Client: A leucine near the end of the target chain meets both antibody chains at once. The target is an HMA domain-containing protein from Treponema, possibly just one domain of it.

Target: MEQKIYVAGMTGSEDEQKTAAAVSAVAGVKRCVVNFEKAQVFVDYDENTADIEKTIRDAISSCGFDVLG

Starting antibody Fv: VH: QVQLVQSGAEVKETGESLNISCKVSGNSSTNYIISWVRQMPGNGLEWMGRIVMSNSQTNYRPSFQGHVTISADKSTSTAYLQWRSLKASDTAMYYCARSDISSYTGRTPKSGFQIWGQGTMVTVSS VL: EIVMTQSPLTLPVTPGAPASISCRSSQSLLLESGFTVLDWYLQKPGQSPQLLIYLASNRFSGVPDRFSGSGSGTDFTLKISRVEAEDVGVYYCMQSRIGYDFGQGTRLEIK

Backbone model:
């Protein structure tokens, strides 16, 4: 399952790396690409993992950024 | 009601260290972010950086990286802004401001710096 | 960094008249999700800033309905339908797409 999640407030590559690490640590996430200039987190995940979409979004917000989509 | 109460005004000399504080009172949640915002005399607002109170994750405006340290004490609900060596250009009003971390289940997002401290004036003489 | 440019820098207004403050960003603040990540703040004389408008058009709790925000992409407007004496202060727009950048401020004055 592939999804684009929109994220406000990242300032550069360090924020991308923090976000990618946090999202990649979520059980069921296969691949993650973060682009601060697009305000975007691309994620590929196992849709059969319970509550995975919420868990991914919570992981992003715990890095200090606003999930807006 | 949630309030941000900052430490009192400071008069310091160039080269001295300083730690100013922002205490969150009346809070029922740990899921929030404290930002620090600088206002130099006669000038506008400048975001410096932030800390996630629940896990102490920090992010800085690049121009402030390495000049200041943002930290928190979760047990006292207090955020800190610290300088190891003050410069005359650090003379400014410093605000803390709170934003919430939203639970993301499709509801209307919350955004913005919703609650502000009263400010801490820092004067640095050479 | 996104450059935020406000106009005018000083806005004298007759009491009871409408006011309009412009803010322009160097990059689009519209996310593909449909949200526009622009806020408006007011700093009254001698006070801390306060949030007025978030996500371009949403009034924050307790903000009078005479305040409204609008805009698309890179051009944003804060409107006050009838200016009151308590509205005096400096108005700032702020982007949150890439970090946080404030505009230089617009001082609203009663003439």
């Amino acid at each position: 399952m592939e999804q684009k999640i929109y994220v406000a407030g990242m300032t550069g590559s360090e924020d991308e790396q923090k976000t990618a690490a946090a999202v990649s640590a979520v059980a069921g996430v296969k691949r993650c690409v973060v682009n601060f200039e697009k305000a975007q987190v691309f994620v590929d995940y196992d849709e059969n993992t319970a509550d995975i979409e919420k868990t991914i979004r919570d992981a992003i917000s715990s890095c200090g950024f606003d999930v807006l989509g | 009601q949630v309030q941000l109460v900052q430490s009192g005004a400071e008069v310091k000399e160039t080269g001295e260290s300083l730690n100013i504080s922002c205490k969150v009172s009346g809070n029922s949640s740990t899921n929030y972010i404290i930002s620090w915002v600088r206002q130099m005399p006669g000038n506008g607002l400048e975001w410096m950086g932030r800390i996630v109170m629940s896990n102490s994750q920090t992010n800085y405006r690049p121009s402030f990286q390495g000049h200041v340290t943002i930290s928190a004490d979760k047990s006292t609900s207090t955020a800190y802004l610290q300088w190891r060596s003050l410069k005359a250009s650090d003379t400014a009003m410093y605000y803390c401001a709170r934003s919430d971390i939203s639970s993301y289940t499709g509801r209307t997002p919350k955004s913005g710096f919703q609650i502000w401290g009263q400010g801490t004036m820092v004067t640095v003489s050479s | 960094e996104i450059v935020m440019t406000q106009s005018p820098l000083t806005l004298p207004v007759t009491p009871g008249a409408p006011a309009s403050i412009s803010c322009r960003s160097s990059q689009s603040l519209l996310l593909e999700s449909g949200f526009t990540v622009l806020d408006w703040y007011l700093q009254k004389p001698g006070q801390s800033p306060q949030l007025l408008i978030y996500l371009a058009s949403n009034r924050f709790s307790g903000v009078p309905d005479r305040f409204s925000g609008s805009g698309s992409g890179t051009d944003f407007t804060l409107k006050i339908s009838r200016v009151e004496a308590e509205d005096v202060g400096v108005y700032y727009c702020m982007q949150s797409r890439i970090g946080y950048d404030f505009g230089q401020g617009t001082r609203l004055e009663i003439k």

Consultant: That is target L68. Numbering is sequential along each chain, and antibody residues are marked VH or VL. All structures and binding effects here are computed, not measured, and may be mistaken.

Client: Tell me whether binding rises after VH R50T and VH Y104R.

Consultant: No, it is predicted to fall. VH R50 originally hydrogen-bonds to the backbone of target G9 and G64, while VH Y104 rests against target R57 and V67. The variant has no reliable pose, so neither mutation can be singled out. The starting design remains the baseline.

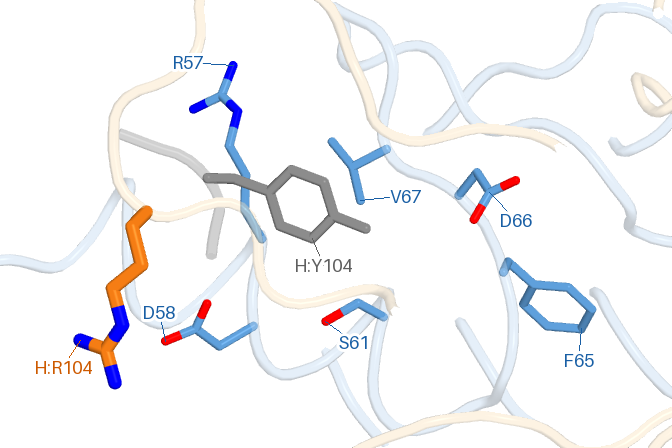
VH Y104R laid onto the earlier pose, with the old side chain gray, the new one orange and target residues, including R57 and V67, blue. Dashes in these pictures mark polar contacts in a single prediction; the discussion ignores those that don't recur across predictions.

Client: Do VH T105D and VL R97D strengthen binding?

Consultant: No, predicted binding gets weaker. In the baseline, VH T105 has no lasting contact, but VL R97 bonds to the backbone of target G9 and E37. Added negative charge may suit this acidic neighbourhood poorly, though there is no dependable pose to show it.

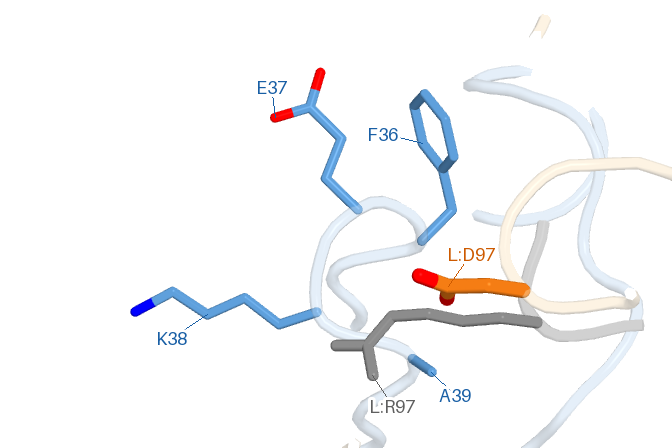
VL R97D beside target F36, E37, K38 and A39.

Client: Do VH I33R and VH S111Q make the association less stable?

Consultant: No, the modelled association becomes far more stable. VH R33 keeps the isoleucine's contact with target G64 and adds a salt bridge to target D66. VH Q111 lies against target D66 and L68, where serine only grazes the aspartate. Charge pairing and longer reach plausibly both help, and the pair enters the baseline.

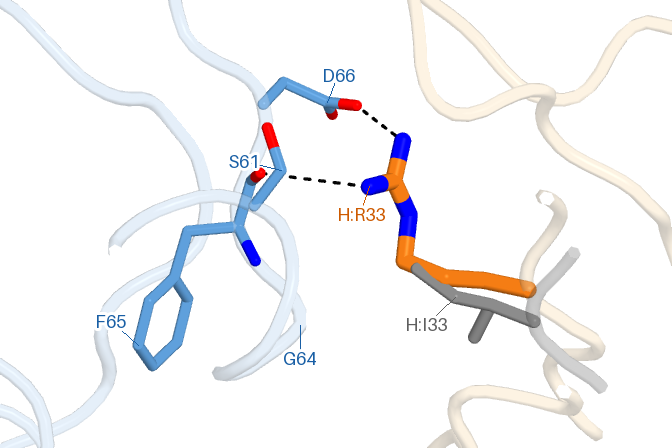
VH I33R beside target G64, F65 and D66.

Client: Does binding rise after VL F35I and VL I98T?

Consultant: No, it is predicted to stay flat. VL position 35 still touches target L68, and VL position 98 still touches target F36 and E37. Smaller side chains seem adequate, but neither is adopted.

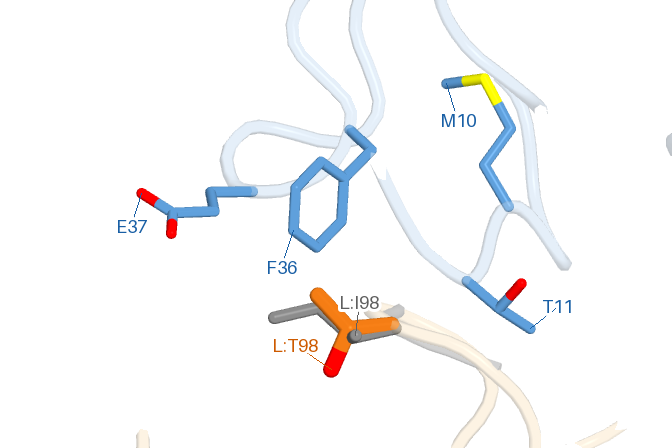
VL I98T beside target M10, T11, F36 and E37.

Client: Does VL S96R strengthen binding?

Consultant: No, computed binding stays about the same, so serine remains. Arginine keeps the backbone bond to target G9, reaches target A8 and forms a salt bridge with target D66, while VH P109 leaves target L68. With VH R33 already pairing that aspartate, another partner may add little.

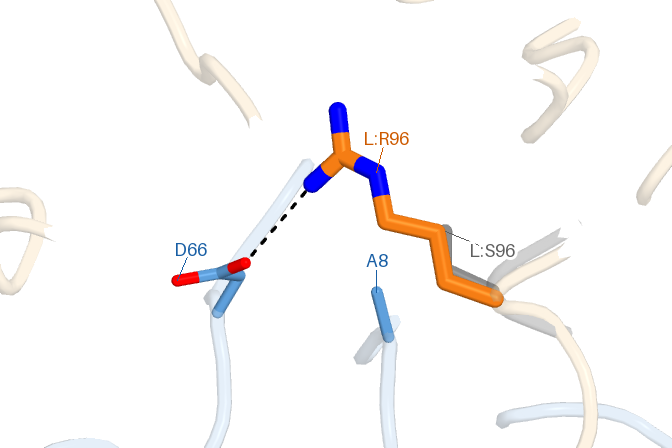
VL S96R beside target A8 and D66.

Client: Do VH N55R and VL S33Q destabilize the association?

Consultant: Yes, it is predicted to be far less stable. VH N55 hydrogen-bonds to the backbone of target S62, whereas arginine merely leans on that residue. VL position 33 touches target Y6 either way. The lost bond is a plausible cause, though the glutamine could contribute.

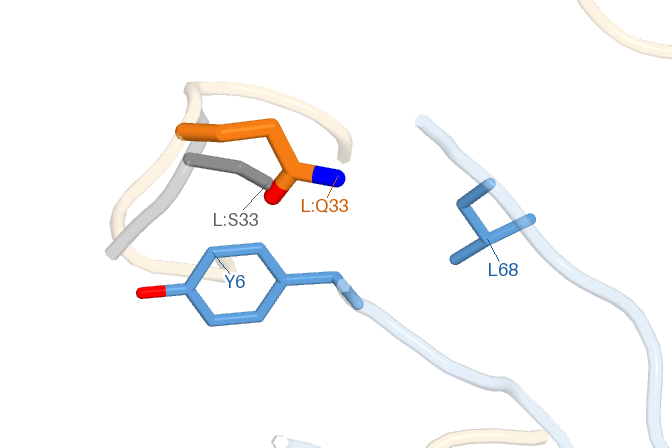
VL S33Q beside target Y6 and L68.

Client: Tell me whether binding rises after VL E32L.

Consultant: Yes, predicted binding rises, and the mutation joins the baseline. Leucine gives up glutamate's hydrogen bond to target Y6 but stays against it, suggesting that this aromatic ring prefers a nonpolar neighbour. VL R97 also regains a backbone bond to target G9.

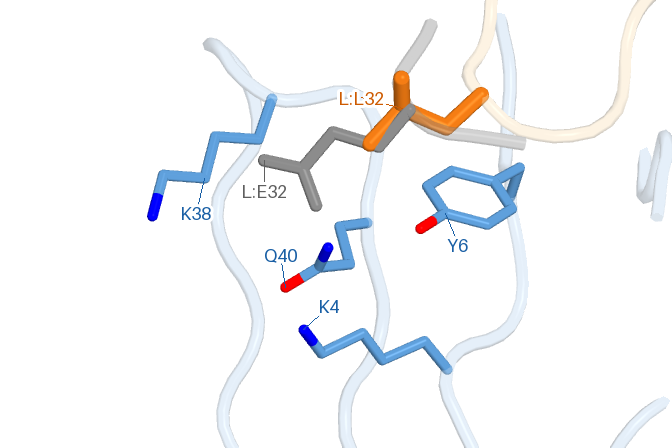
VL E32L beside target K4, Y6, K38 and Q40.

Client: Do VH T108Y and VH P109S strengthen binding?

Consultant: No, modelled binding gets much weaker. Serine loses the proline's contact with target L68, and tyrosine, replacing a threonine with no steady partner, only brushes target G69. VH S102 also lets go of target D66, hinting that the CDR-H3 loop is disturbed.

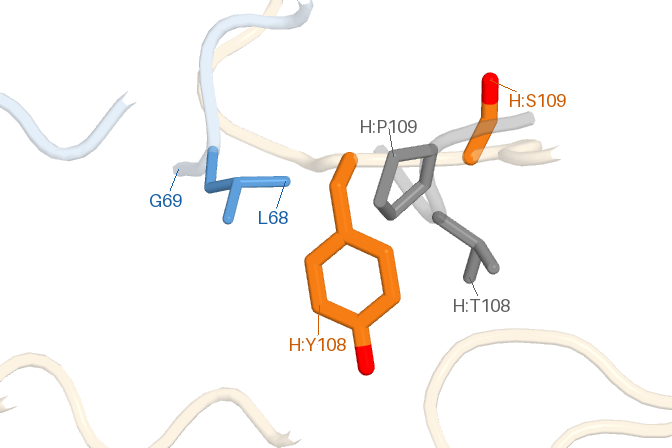
VH T108Y and P109S beside target L68 and G69.

Client: Does pairing VH G106D with VH P109S make the association less stable?

Consultant: Yes, far less stable in the prediction. VH position 106 has no lasting contact before or after. The proline's contact with target L68 disappears again, and VH S102 loses its bonds to target D66 and V67. Flexible glycine and rigid proline may both help shape this loop.

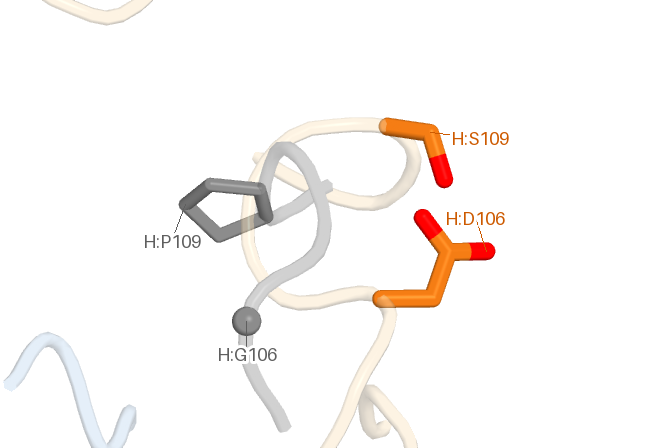
VH G106D and P109S, with the old binder laid onto the new pose and no target residue near enough to draw.

Client: Does binding rise after VH P109S with VH K110Y?

Consultant: No, it is expected to fall. Tyrosine reaches target A8, D66 and L68, where lysine has no steady hold, but serine leaves target L68 and only skims V67. The pose shifts, and VH S102 again loses its backbone bond to target D66. VH P109S is the common suspect, although it is not tested alone.

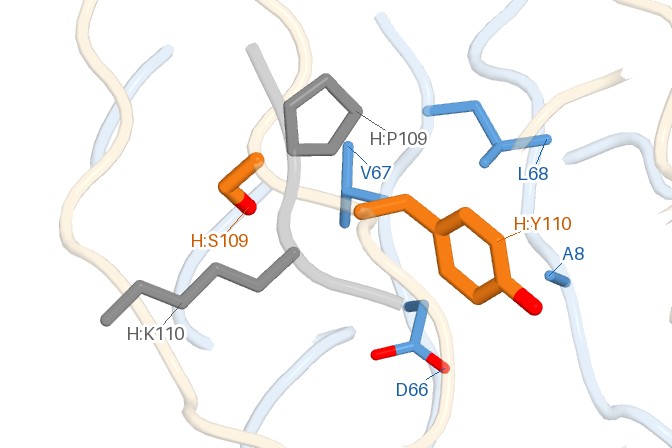
VH P109S and K110Y beside target A8, D66, V67 and L68.

Client: Do VH S103L and VL G99F strengthen binding?

Consultant: No, predicted binding gets much weaker. Leucine settles against target R57 and V67, which serine hardly reaches. However, phenylalanine trades glycine's backbone bond to target M10 for contact with target T11, and VH R50 and T58 lose hydrogen bonds too. Its bulk may push this part of the interface apart.

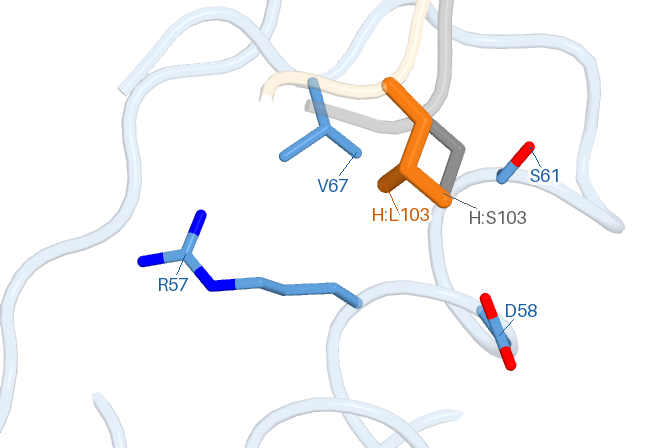
VH S103L beside target R57, D58, S61 and V67.

Client: Do VL L31F and VL S33I make the association less stable?

Consultant: No, it is predicted to become more stable, and both enter the baseline. Where VL L31 touches target L68, phenylalanine also covers target Y6, V7, A8 and A39. Isoleucine gives up serine's bond to the target L68 backbone but lies against target Y6, L68 and G69. Broader nonpolar coverage of these strands probably helps, even though VH P109 loses its contact.

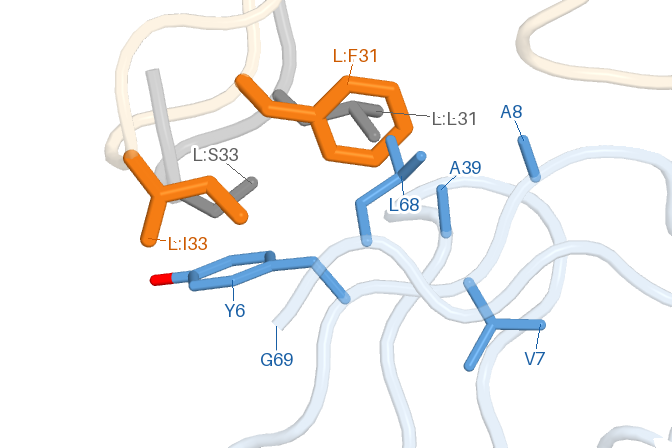
VL L31F and S33I beside target Y6, V7, A8, A39, L68 and G69.

Client: Tell me whether binding rises after VH N59Y and VH Y104V.

Consultant: No, computed binding falls sharply. In the baseline, VH N59 hydrogen-bonds to target D15 and the target G9 backbone, while VH Y104 rests on target R57 and G69. Tyrosine may crowd the first site and valine underfill the second, but no trustworthy pose emerges to confirm either.

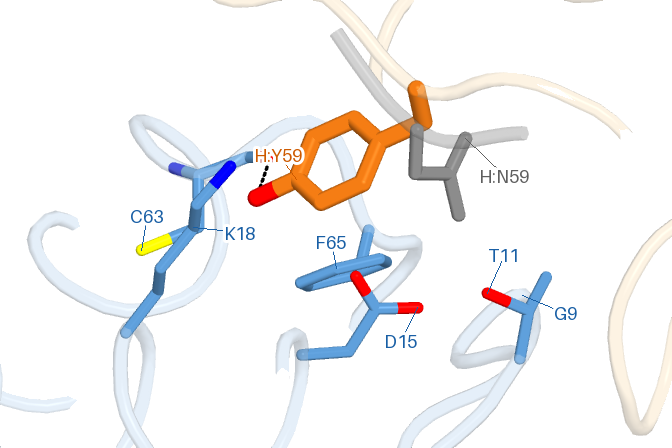
VH N59Y beside target G9, T11, D15 and F65.

Client: Do VL F31Y and VL I33P strengthen binding?

Consultant: No, modelled binding gets far weaker. Tyrosine keeps most of the phenylalanine's contacts and adds hydrogen bonds to the backbone of target Y6, V7 and L68, but proline loses the isoleucine's hold altogether. Proline may distort the loop, or burying the hydroxyl may cost more than its bonds repay.

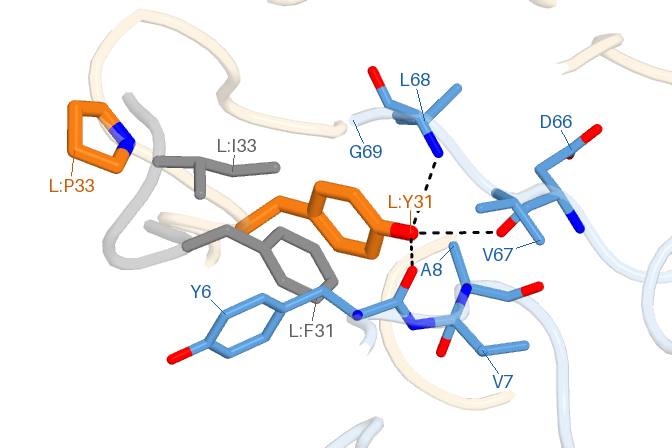
VL F31Y and I33P beside target Y6, V7, A8 and L68.

Client: Does VL S96N make the association less stable?

Consultant: Yes, predicted stability drops. In this baseline, serine only grazes target A8 and G9. Asparagine restores a backbone bond to target G9, but VH K110 leaves target A8, VH T105 leaves target K54, and VH S102 swaps a bond to target D66 for one to V67. Size alone is an unlikely cause, since arginine is tolerated on an earlier baseline, and the contacts give no clear explanation.

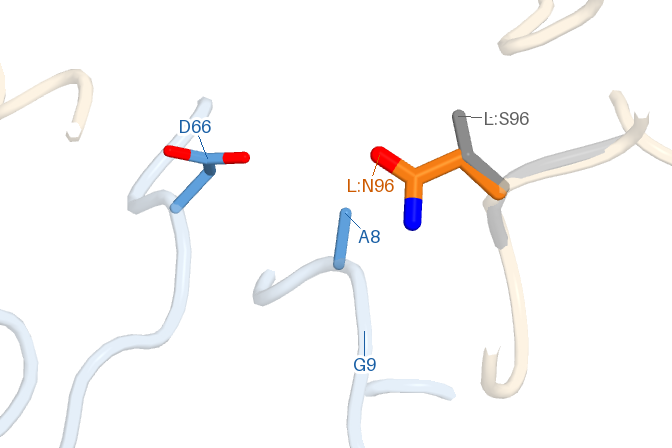
VL S96N beside target A8, G9 and D66.

Client: Which design comes out best overall?

Consultant: The one carrying VH I33R and S111Q with VL L31F, E32L and S33I. It is predicted to bind far better than the start, with a confidently modelled interface.

Final design: VH: QVQLVQSGAEVKETGESLNISCKVSGNSSTNYRISWVRQMPGNGLEWMGRIVMSNSQTNYRPSFQGHVTISADKSTSTAYLQWRSLKASDTAMYYCARSDISSYTGRTPKQGFQIWGQGTMVTVSS VL: EIVMTQSPLTLPVTPGAPASISCRSSQSLLFLIGFTVLDWYLQKPGQSPQLLIYLASNRFSGVPDRFSGSGSGTDFTLKISRVEAEDVGVYYCMQSRIGYDFGQGTRLEIK

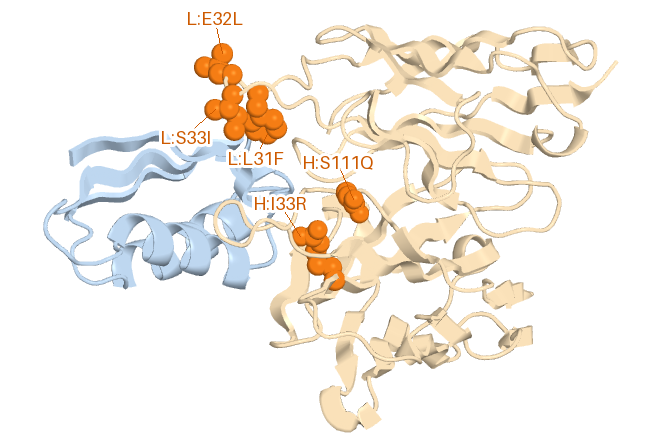
The whole final complex, with the target pale blue, the binder pale orange and side chains that differ from the start as orange spheres.

Client: So what does this target want from a binder?

Consultant: The predictions favor nonpolar cover over the strands around target Y6 and L68: phenylalanine at VL 31, leucine at VL 32 and isoleucine at VL 33. Near target D66, they favor arginine at VH 33 for a salt bridge, together with glutamine at VH 111. Only the leucine's benefit is isolated, since the others arrive in pairs.

They also favor keeping the residues that hydrogen-bond to the target backbone, notably VH R50, N55 and N59 and VL R97 and G99, along with aromatic VH Y104 and the probably loop-shaping VH P109. That evidence likewise comes from paired mutations. VL 35 and 98 tolerate smaller side chains.

They argue against asparagine at VL 96, and against the variants with bulk at VL 99, proline at VL 33 or added aspartates. Extra contacts alone do not assure better predicted binding, especially when existing backbone bonds are lost.